Target, ChsH2 C-terminal OB-fold domain-containing protein (bacterial): MSEKDPQTTPQPPSRVVSVEDQPFWDALDAGTFMLARCTCGASYARSQACLRCGANAQALTWGPASGRGTVRTFIVFDKPYHPYFKERLPYVVAVVALEEGPEITTNVIDTDVANVKIGMPVRIIIRKRGEHAIHQASARV
Starting binder, a 65-residue minibinder: QSIYEKIPELALLILRALSNKQGPEKVEKYIEELKKLIKKAKGSSSVRIRIFFGDKEYTFYSSDN

Co-folded model of the target and the binder:
Amino acid sequence: MSEKDPQTTPQPPSRVVSVEDQPFWDALDAGTFMLARCTCGASYARSQACLRCGANAQALTWGPASGRGTVRTFIVFDKPYHPYFKERLPYVVAVVALEEGPEITTNVIDTDVANVKIGMPVRIIIRKRGEHAIHQASARV
Amino acid sequence: QSIYEKIPELALLILRALSNKQGPEKVEKYIEELKKLIKKAKGSSSVRIRIFFGDKEYTFYSSDN
């Protein structure tokens, strides 16, 4: 542990990993943000059947995504609903519309909460937290 | 599942329902449920959540505010 990460420091919320989404999480741990792409051009943030053309989930291919998006909606929490946020209040959770089409839900960081706005550009960044990476939406585009 | 875990989950459901343009009846039902949960969760500290969509803001406080 580094001197900047005391033994009592709360860890970020655990990520929920399904078997079908394992390639996404493995790539994230390796520094790559991926989407599942259908040959028809539709992209998805999770393993699923293509809603545009009906291809089954197994026909979709995971590949690198731009990480660029905009804030669609967001919540400001003024109380910590997870120990990680006790010293990081207020914090923001946003639905981010990625330029490839899918929406994801994550924190907005690298800005004062008062500056977060609907339509604001963000970039997905990957951060290592212990043995696993997390992804967050940075206002530093 | 504790009430403190349910509050952020329901807040996120509202956020996603708004993003997915679900009908106003469904969104208002979730809002009423969140108000009930916040009322049940009151204690020594207030609960404050602000949800932003378009030009609208939904603000939730405990009944002790």

The site is a strip of target β-strand, Arg72 to Phe77, running into the loop from Asp78 to His82, with Val93 and Val95 on a neighbouring strand. It is largely greasy and aromatic, with charge at Arg72, Asp78, Lys79 and Glu103.

The binder meets it with one helix and one strand. On the helix, Ile7, Pro8, Ala11, Leu12 and Leu15 face the target's Tyr81, Phe77, Ile75 and Val95, and Ser19 hydrogen-bonds to Glu103. The binder's strand pairs with the target's: Arg48, Arg50 and Phe52 make backbone hydrogen bonds with Asp78, Val76 and Phe74.

The structures and the outcomes are computational predictions, based on scoring the modelled interfaces, and were not determined by experiment.

## Mutant 1: positions 8 and 48

This mutant carries arginine in place of Pro8 and methionine in place of Arg48. In the parent, here the starting design, Pro8 sits on the helix against target Phe77 and Tyr81. Arg48, on the strand, pairs with Asp78 through its backbone and forms a salt bridge with it.

If the pair is tested, it should come out ahead of the parent, and it becomes the new parent. Arg8 keeps both aromatic contacts, adds Phe85 and hydrogen-bonds to Tyr91. Met48 keeps the backbone pairing and rests on Lys79 and Tyr81. The longer, polar Arg8 probably helps by reaching Tyr91, though the two changes are not separated.

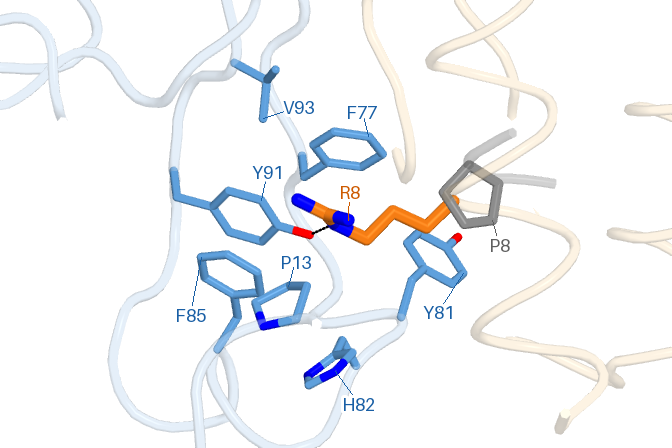
Arginine in place of Pro8, with the old side chain gray, the new one orange and target residues blue, including Phe77, Tyr81, Phe85 and Tyr91. These views use one predicted model apiece and draw its polar contacts as dashes; the text follows the consensus of the predictions, so the two can differ.

## Mutant 2: positions 12, 48 and 52

Three substitutions go in: tryptophan in place of Leu12, arginine in place of Met48 and leucine in place of Phe52. Leu12 packs against target Phe77 and Val93, Met48 against Lys79 and Tyr81, and Phe52 against Phe74 and Val76.

Together in the binder, they are predicted to weaken binding to the target greatly, so the parent stands. The model gives no reliable placement for the mutant, and so no new contacts to read. Tryptophan is much bulkier than leucine and may not fit between helix and target, but any of the three could be responsible.

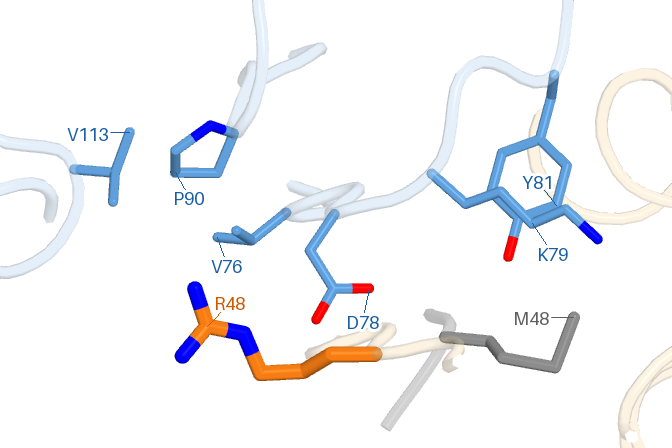
Arginine in place of Met48, near target Asp78, Lys79 and Tyr81.

## Mutant 3: positions 4 and 11

Here arginine replaces Tyr4 and leucine replaces Ala11. Both old residues lie on the helix: Tyr4 packs against target Tyr81, and the small Ala11 sits on Phe77.

In our computational screen, this pair was predicted to weaken binding severely, and the parent is kept. Again the binder cannot be placed with confidence. One plausible reason is size: leucine needs more room than alanine where the helix lies against Phe77. The loss of the aromatic ring at position 4 is not excluded.

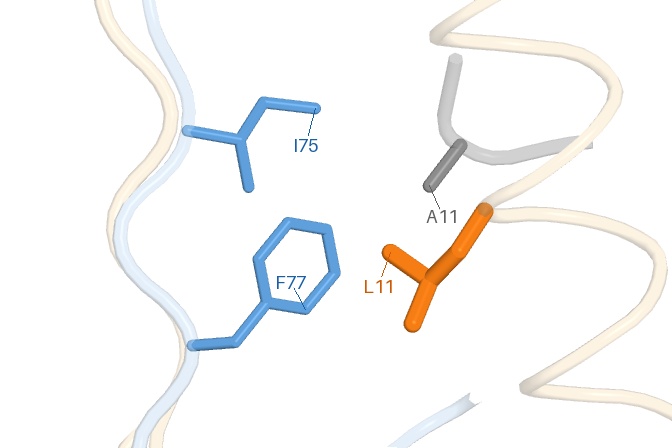
Leucine in place of Ala11, facing target Ile75 and Phe77.

## Mutant 4: positions 5 and 19

Phenylalanine in place of Glu5 is combined with arginine in place of Ser19. Glu5 rests on target His82 near the start of the helix. Ser19, near its end, touches Val95 and hydrogen-bonds to Glu103.

If this mutant is tested, it should come out behind the parent, which is retained. Arg19 does gain a salt bridge with Glu103, but it also sits close to Arg72, and that like charge may offset the gain. Phe5 makes only marginal contact with Tyr81, and Arg8 loses its contacts with Tyr81, Phe85 and Tyr91.

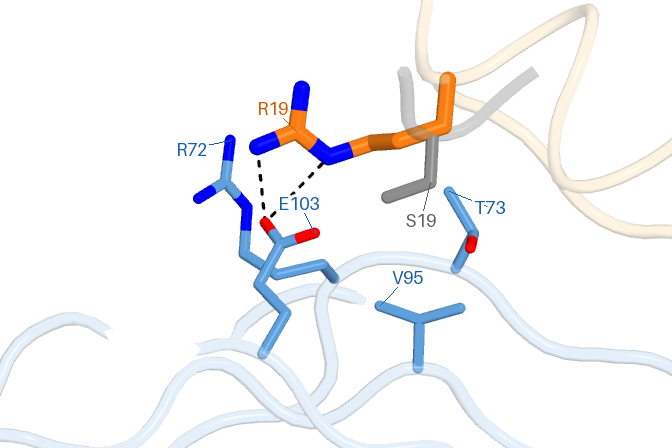
Arginine in place of Ser19, beside target Arg72, Val95 and Glu103.

## Mutant 5: positions 48, 52 and 53

All three substitutions are on the strand: tryptophan in place of Met48, isoleucine in place of Phe52 and tyrosine in place of Phe53. Met48 covers target Lys79 and Tyr81, Phe52 covers Phe74 and Val76, and Phe53 lies on Thr73.

In the binder, this trio is predicted to weaken binding to the target, and the parent is unchanged. The backbone pairing survives. Trp48 now packs on Asp78, Ile52 exchanges Val76 for Ile118, and Tyr53 still meets Thr73. Losing the broad aromatic side chain at position 52 may contribute, but the trio cannot be untangled.

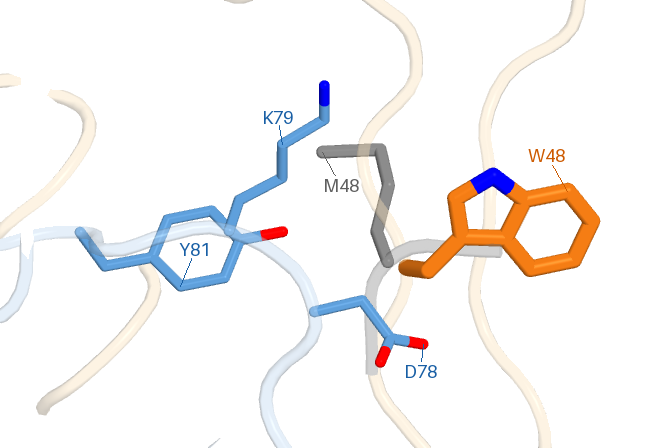
Tryptophan in place of Met48, with target Asp78, Lys79 and Tyr81.

## Mutant 6: positions 51 and 52

Leucine takes the place of Ile51, which packs on target Ile75, and valine takes the place of Phe52, which spans Phe74 and Val76.

In our computational screen, this mutant was predicted to bind more weakly, so the parent carries on. Leu51 still reaches Ile75. Val52 keeps its backbone pairing with Phe74 but touches Ile118 rather than Val76. Nearby, Arg50 loses its salt bridge with Asp78. The smaller, non-aromatic side chain at 52 is a likely contributor.

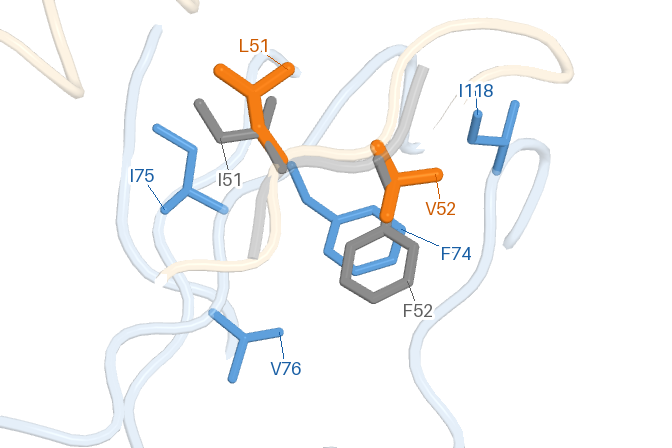
Valine in place of Phe52 and leucine in place of Ile51, near target Phe74, Ile75, Val76 and Ile118.

## Mutant 7: positions 15 and 49

Lysine replaces Leu15, and tyrosine replaces Ile49. Leu15 lies on the helix against target Thr73, Phe74, Ile75, Ala94 and Val95. Ile49, on the strand, packs on Phe77 and Tyr81.

If tested, this pair should come out far behind the parent, which stays in place. The mutant has no dependable modelled pose. Putting lysine's charge among greasy target residues is probably costly, though Tyr49 may share the blame.

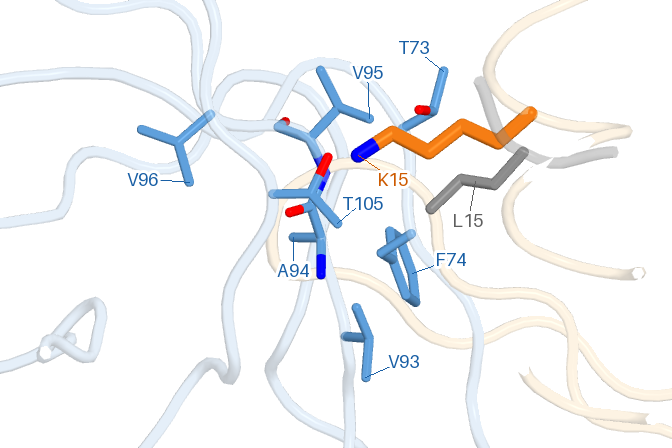
Lysine in place of Leu15, laid onto the earlier design's pose, near target Phe74, Val93 and Val95.

## Mutant 8: positions 49, 51 and 53

The strand takes glutamate in place of Ile49, threonine in place of Ile51 and methionine in place of Phe53. The old residues pack, in turn, on target Phe77 and Tyr81, on Ile75, and on Thr73.

This combination in the binder is predicted to weaken binding to the target drastically; the parent holds. The model loses a trustworthy arrangement. Two greasy residues become polar or charged against a hydrophobic surface, which is the likeliest problem, although no single change is isolated.

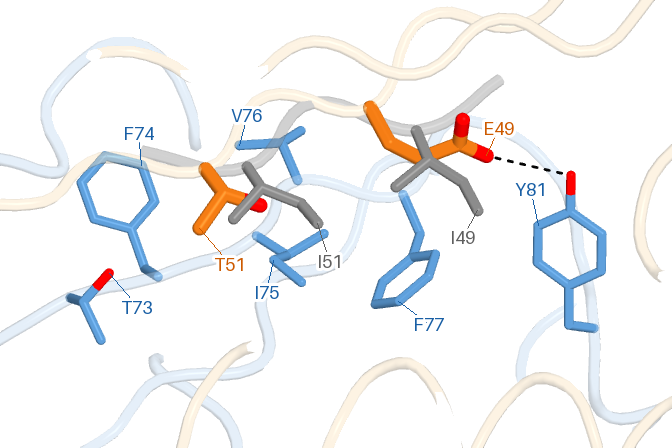
Glutamate in place of Ile49 and threonine in place of Ile51, facing target Ile75, Phe77 and Tyr81.

## Mutant 9: positions 11, 46 and 53

Isoleucine replaces Ala11, threonine replaces Ser46 and arginine replaces Phe53. Ala11 sits on target Phe77 and Phe53 on Thr73, while Ser46, in a loop, only grazes Lys79.

In our computational screen, the trio was predicted to weaken binding by a wide margin, leaving the parent as it was. No firm pose emerges. As with leucine, the added bulk of isoleucine at position 11 may push against Phe77, but Arg53 is an equally untested suspect.

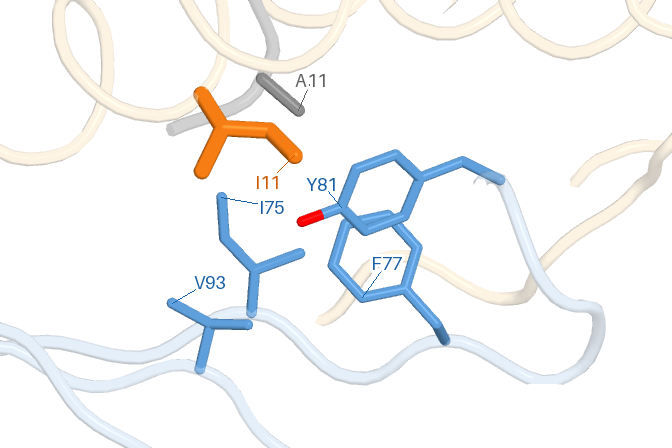
Isoleucine in place of Ala11, near target Ile75, Phe77, Tyr81 and Val93.

## Mutant 10: positions 4, 12 and 19

Three helix residues change: phenylalanine in place of Tyr4, isoleucine in place of Leu12 and alanine in place of Ser19. Tyr4 packs on target Tyr81, Leu12 on Phe77 and Val93, and Ser19 on Val95 with a hydrogen bond to Glu103.

If this mutant is tested, it should come out ahead of the parent, and it takes over that role. Phe4 and Ile12 keep their predecessors' contacts. Ala19 gives up Glu103 but stays on Val95, and its backbone hydrogen-bonds to Arg72. Glu5 gains a backbone pairing with Tyr81. The substitutions preserve the greasy character of the helix face, which fits the result without showing which one matters.

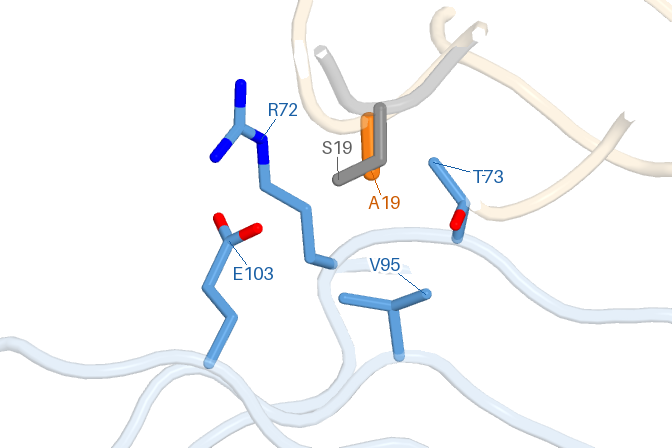
Alanine in place of Ser19, with target Arg72, Val95 and Glu103.

## Mutant 11: positions 21 and 50

Isoleucine replaces Lys21, a loop residue whose charge lies near that of target Arg72. Asparagine replaces Arg50, which pairs with Val76 through its backbone, packs on it and forms a salt bridge with Asp78.

In the binder, the pair is predicted to weaken binding to the target heavily, and the parent remains. Ile21 finds no lasting contact. Asn50 keeps the backbone pairing but loses both the packing and the salt bridge. Losing the positive charge near Asp78 is a probable cause, though the two changes are not separated.

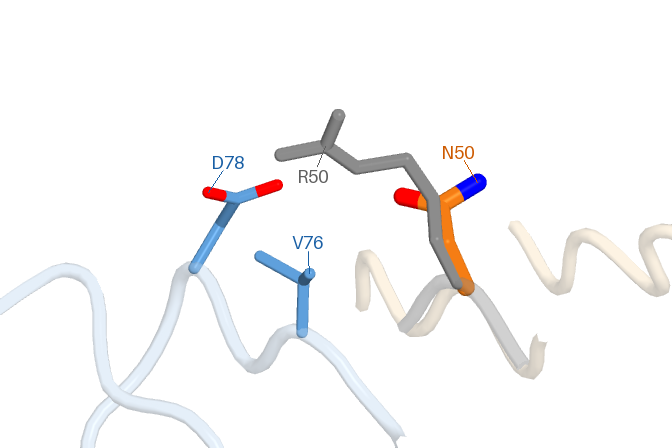
Asparagine in place of Arg50, beside target Val76 and Asp78.

## Mutant 12: positions 12 and 15

Glutamine replaces Ile12 and asparagine replaces Leu15. Ile12 packs on target Phe77 and Val93; Leu15 lies across Thr73, Phe74, Ile75 and the Val93 to Val95 stretch.

In our computational screen, this mutant was predicted to bind far more weakly, so the parent is not replaced. Its position on the target is unresolved. Both changes put polar groups against a greasy surface, a likely penalty, shared in unknown proportion.

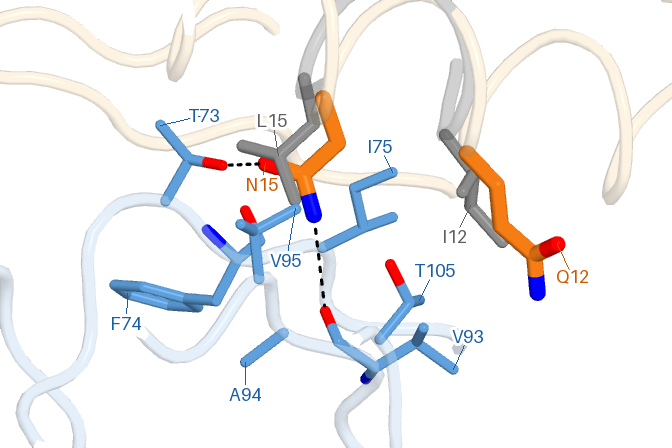
Asparagine in place of Leu15 and glutamine in place of Ile12, near target Phe74, Ile75, Val93 and Val95.

## Mutant 13: positions 48 and 51

Glutamine goes in for Met48, which in this parent pairs with target Asp78 through its backbone. Valine goes in for Ile51, which packs on Ile75.

If tested, the pair should come out behind the parent, which is carried forward. Gln48 exchanges the Asp78 pairing for a backbone hydrogen bond to Tyr81, Val51 still meets Ile75, and Ser46 gains a hydrogen bond to Lys79. The lost backbone pairing may explain the drop.

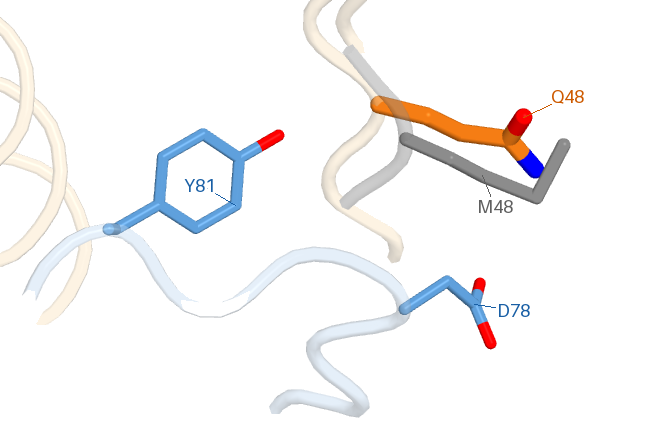
Glutamine in place of Met48, with target Asp78 and Tyr81.

## Mutant 14: positions 4, 50 and 52

This mutant has methionine in place of Phe4, leucine in place of Arg50 and valine in place of Phe52. Phe4 packs on target Tyr81, Arg50 holds Asp78 in a salt bridge, and Phe52 covers Phe74 and Val76.

The trio in the binder is predicted to weaken binding to the target strongly; the parent survives. Met4 still touches Tyr81, Leu50 still packs on Val76, and Val52 again turns to Ile118. The salt bridge with Asp78 disappears, a reasonable but unisolated explanation.

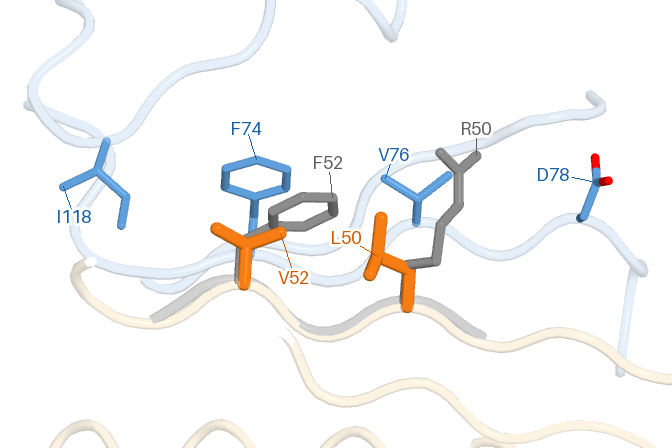
Valine in place of Phe52 and leucine in place of Arg50, near target Phe74, Val76, Asp78 and Ile118.

## Mutant 15: positions 7 and 11

Aspartate replaces Ile7, which packs on target Tyr81, and proline replaces Ala11, which sits on Phe77.

In our computational screen, this pair was predicted to weaken binding profoundly, and the parent is untouched. The complex has no settled pose. Proline within a helix usually disrupts it, which may be enough to disturb the whole helical face, although Asp7 also swaps a greasy side chain for a charge.

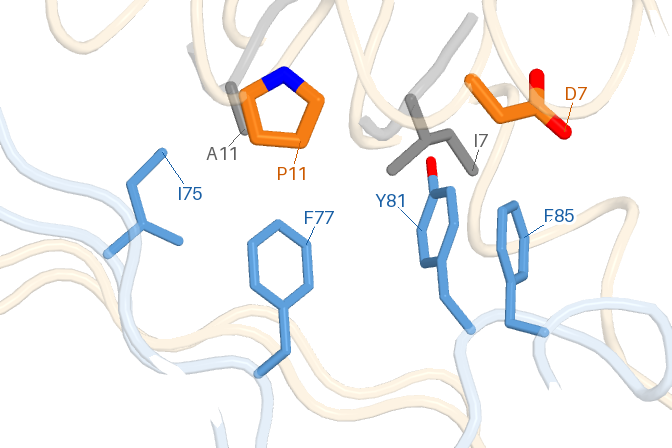
Proline in place of Ala11 and aspartate in place of Ile7, facing target Phe77 and Tyr81.

## Mutant 16: positions 15 and 46

Alanine replaces Leu15, which spreads over target Thr73, Phe74, Ile75, Val93, Ala94 and Val95. Glycine replaces Ser46, which barely reaches Lys79.

If this mutant is tested, it should come out ahead of the parent, and it becomes the new parent. Ala15 packs only on Ile75, with its backbone hydrogen-bonding to Thr73. Ile12 now also reaches Ile75, and Ala19 reaches Arg72, while Glu5 loses its backbone pairing with Tyr81. Gly46 has no steady contact. The contacts do not account for the gain.

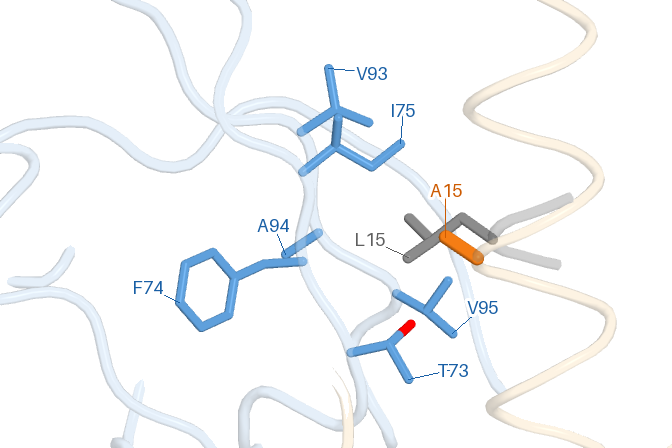
Alanine in place of Leu15, near target Thr73, Ile75, Val93 and Val95.

## What this target wants from a binder

The last mutant is the best design overall, with a large predicted improvement over the start: QSIFEKIRELAILIARALANKQGPEKVEKYIEELKKLIKKAKGSSGVMIRIFFGDKEYTFYSSDN

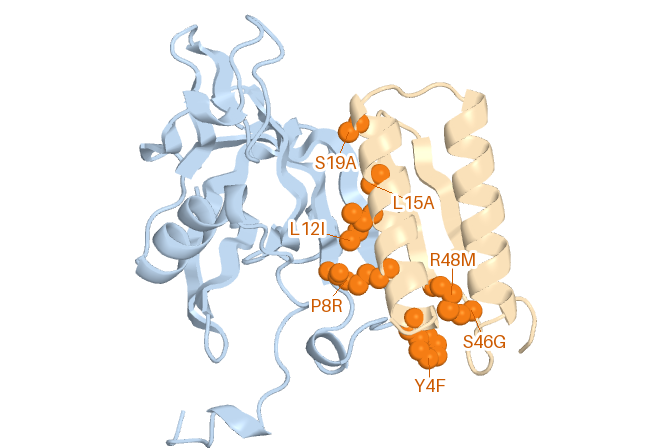
The whole final complex, target pale blue and binder pale orange, with side chains that differ from the start as orange spheres.

The predictions favor a greasy helix face with limited bulk. Position 4 suits an aromatic residue against target Tyr81, and position 7 a greasy one. Position 11 is best left as alanine: leucine, isoleucine and proline all appear in much weaker mutants. Position 12 favors leucine or isoleucine. Position 15 accepts leucine or alanine, whereas lysine and asparagine accompany large losses. Arginine at 8 and alanine at 19 come with gains, though never tested alone.

On the strand, the predictions favor keeping the backbone pairing with Phe74, Val76 and Asp78. They also favor Arg50 near Asp78, phenylalanine at 52, and isoleucine at 49 and 51. Methionine is the best-supported choice at 48, and Phe53 has no better replacement among those tried.

What to avoid is charge or polarity at positions 12, 15, 49 and 51, which face the greasy strip around Ile75, along with extra bulk at position 11 and loss of the positive charge at 50. Most of these changes were made in combination, so each lesson is a lead to test singly, not a settled rule.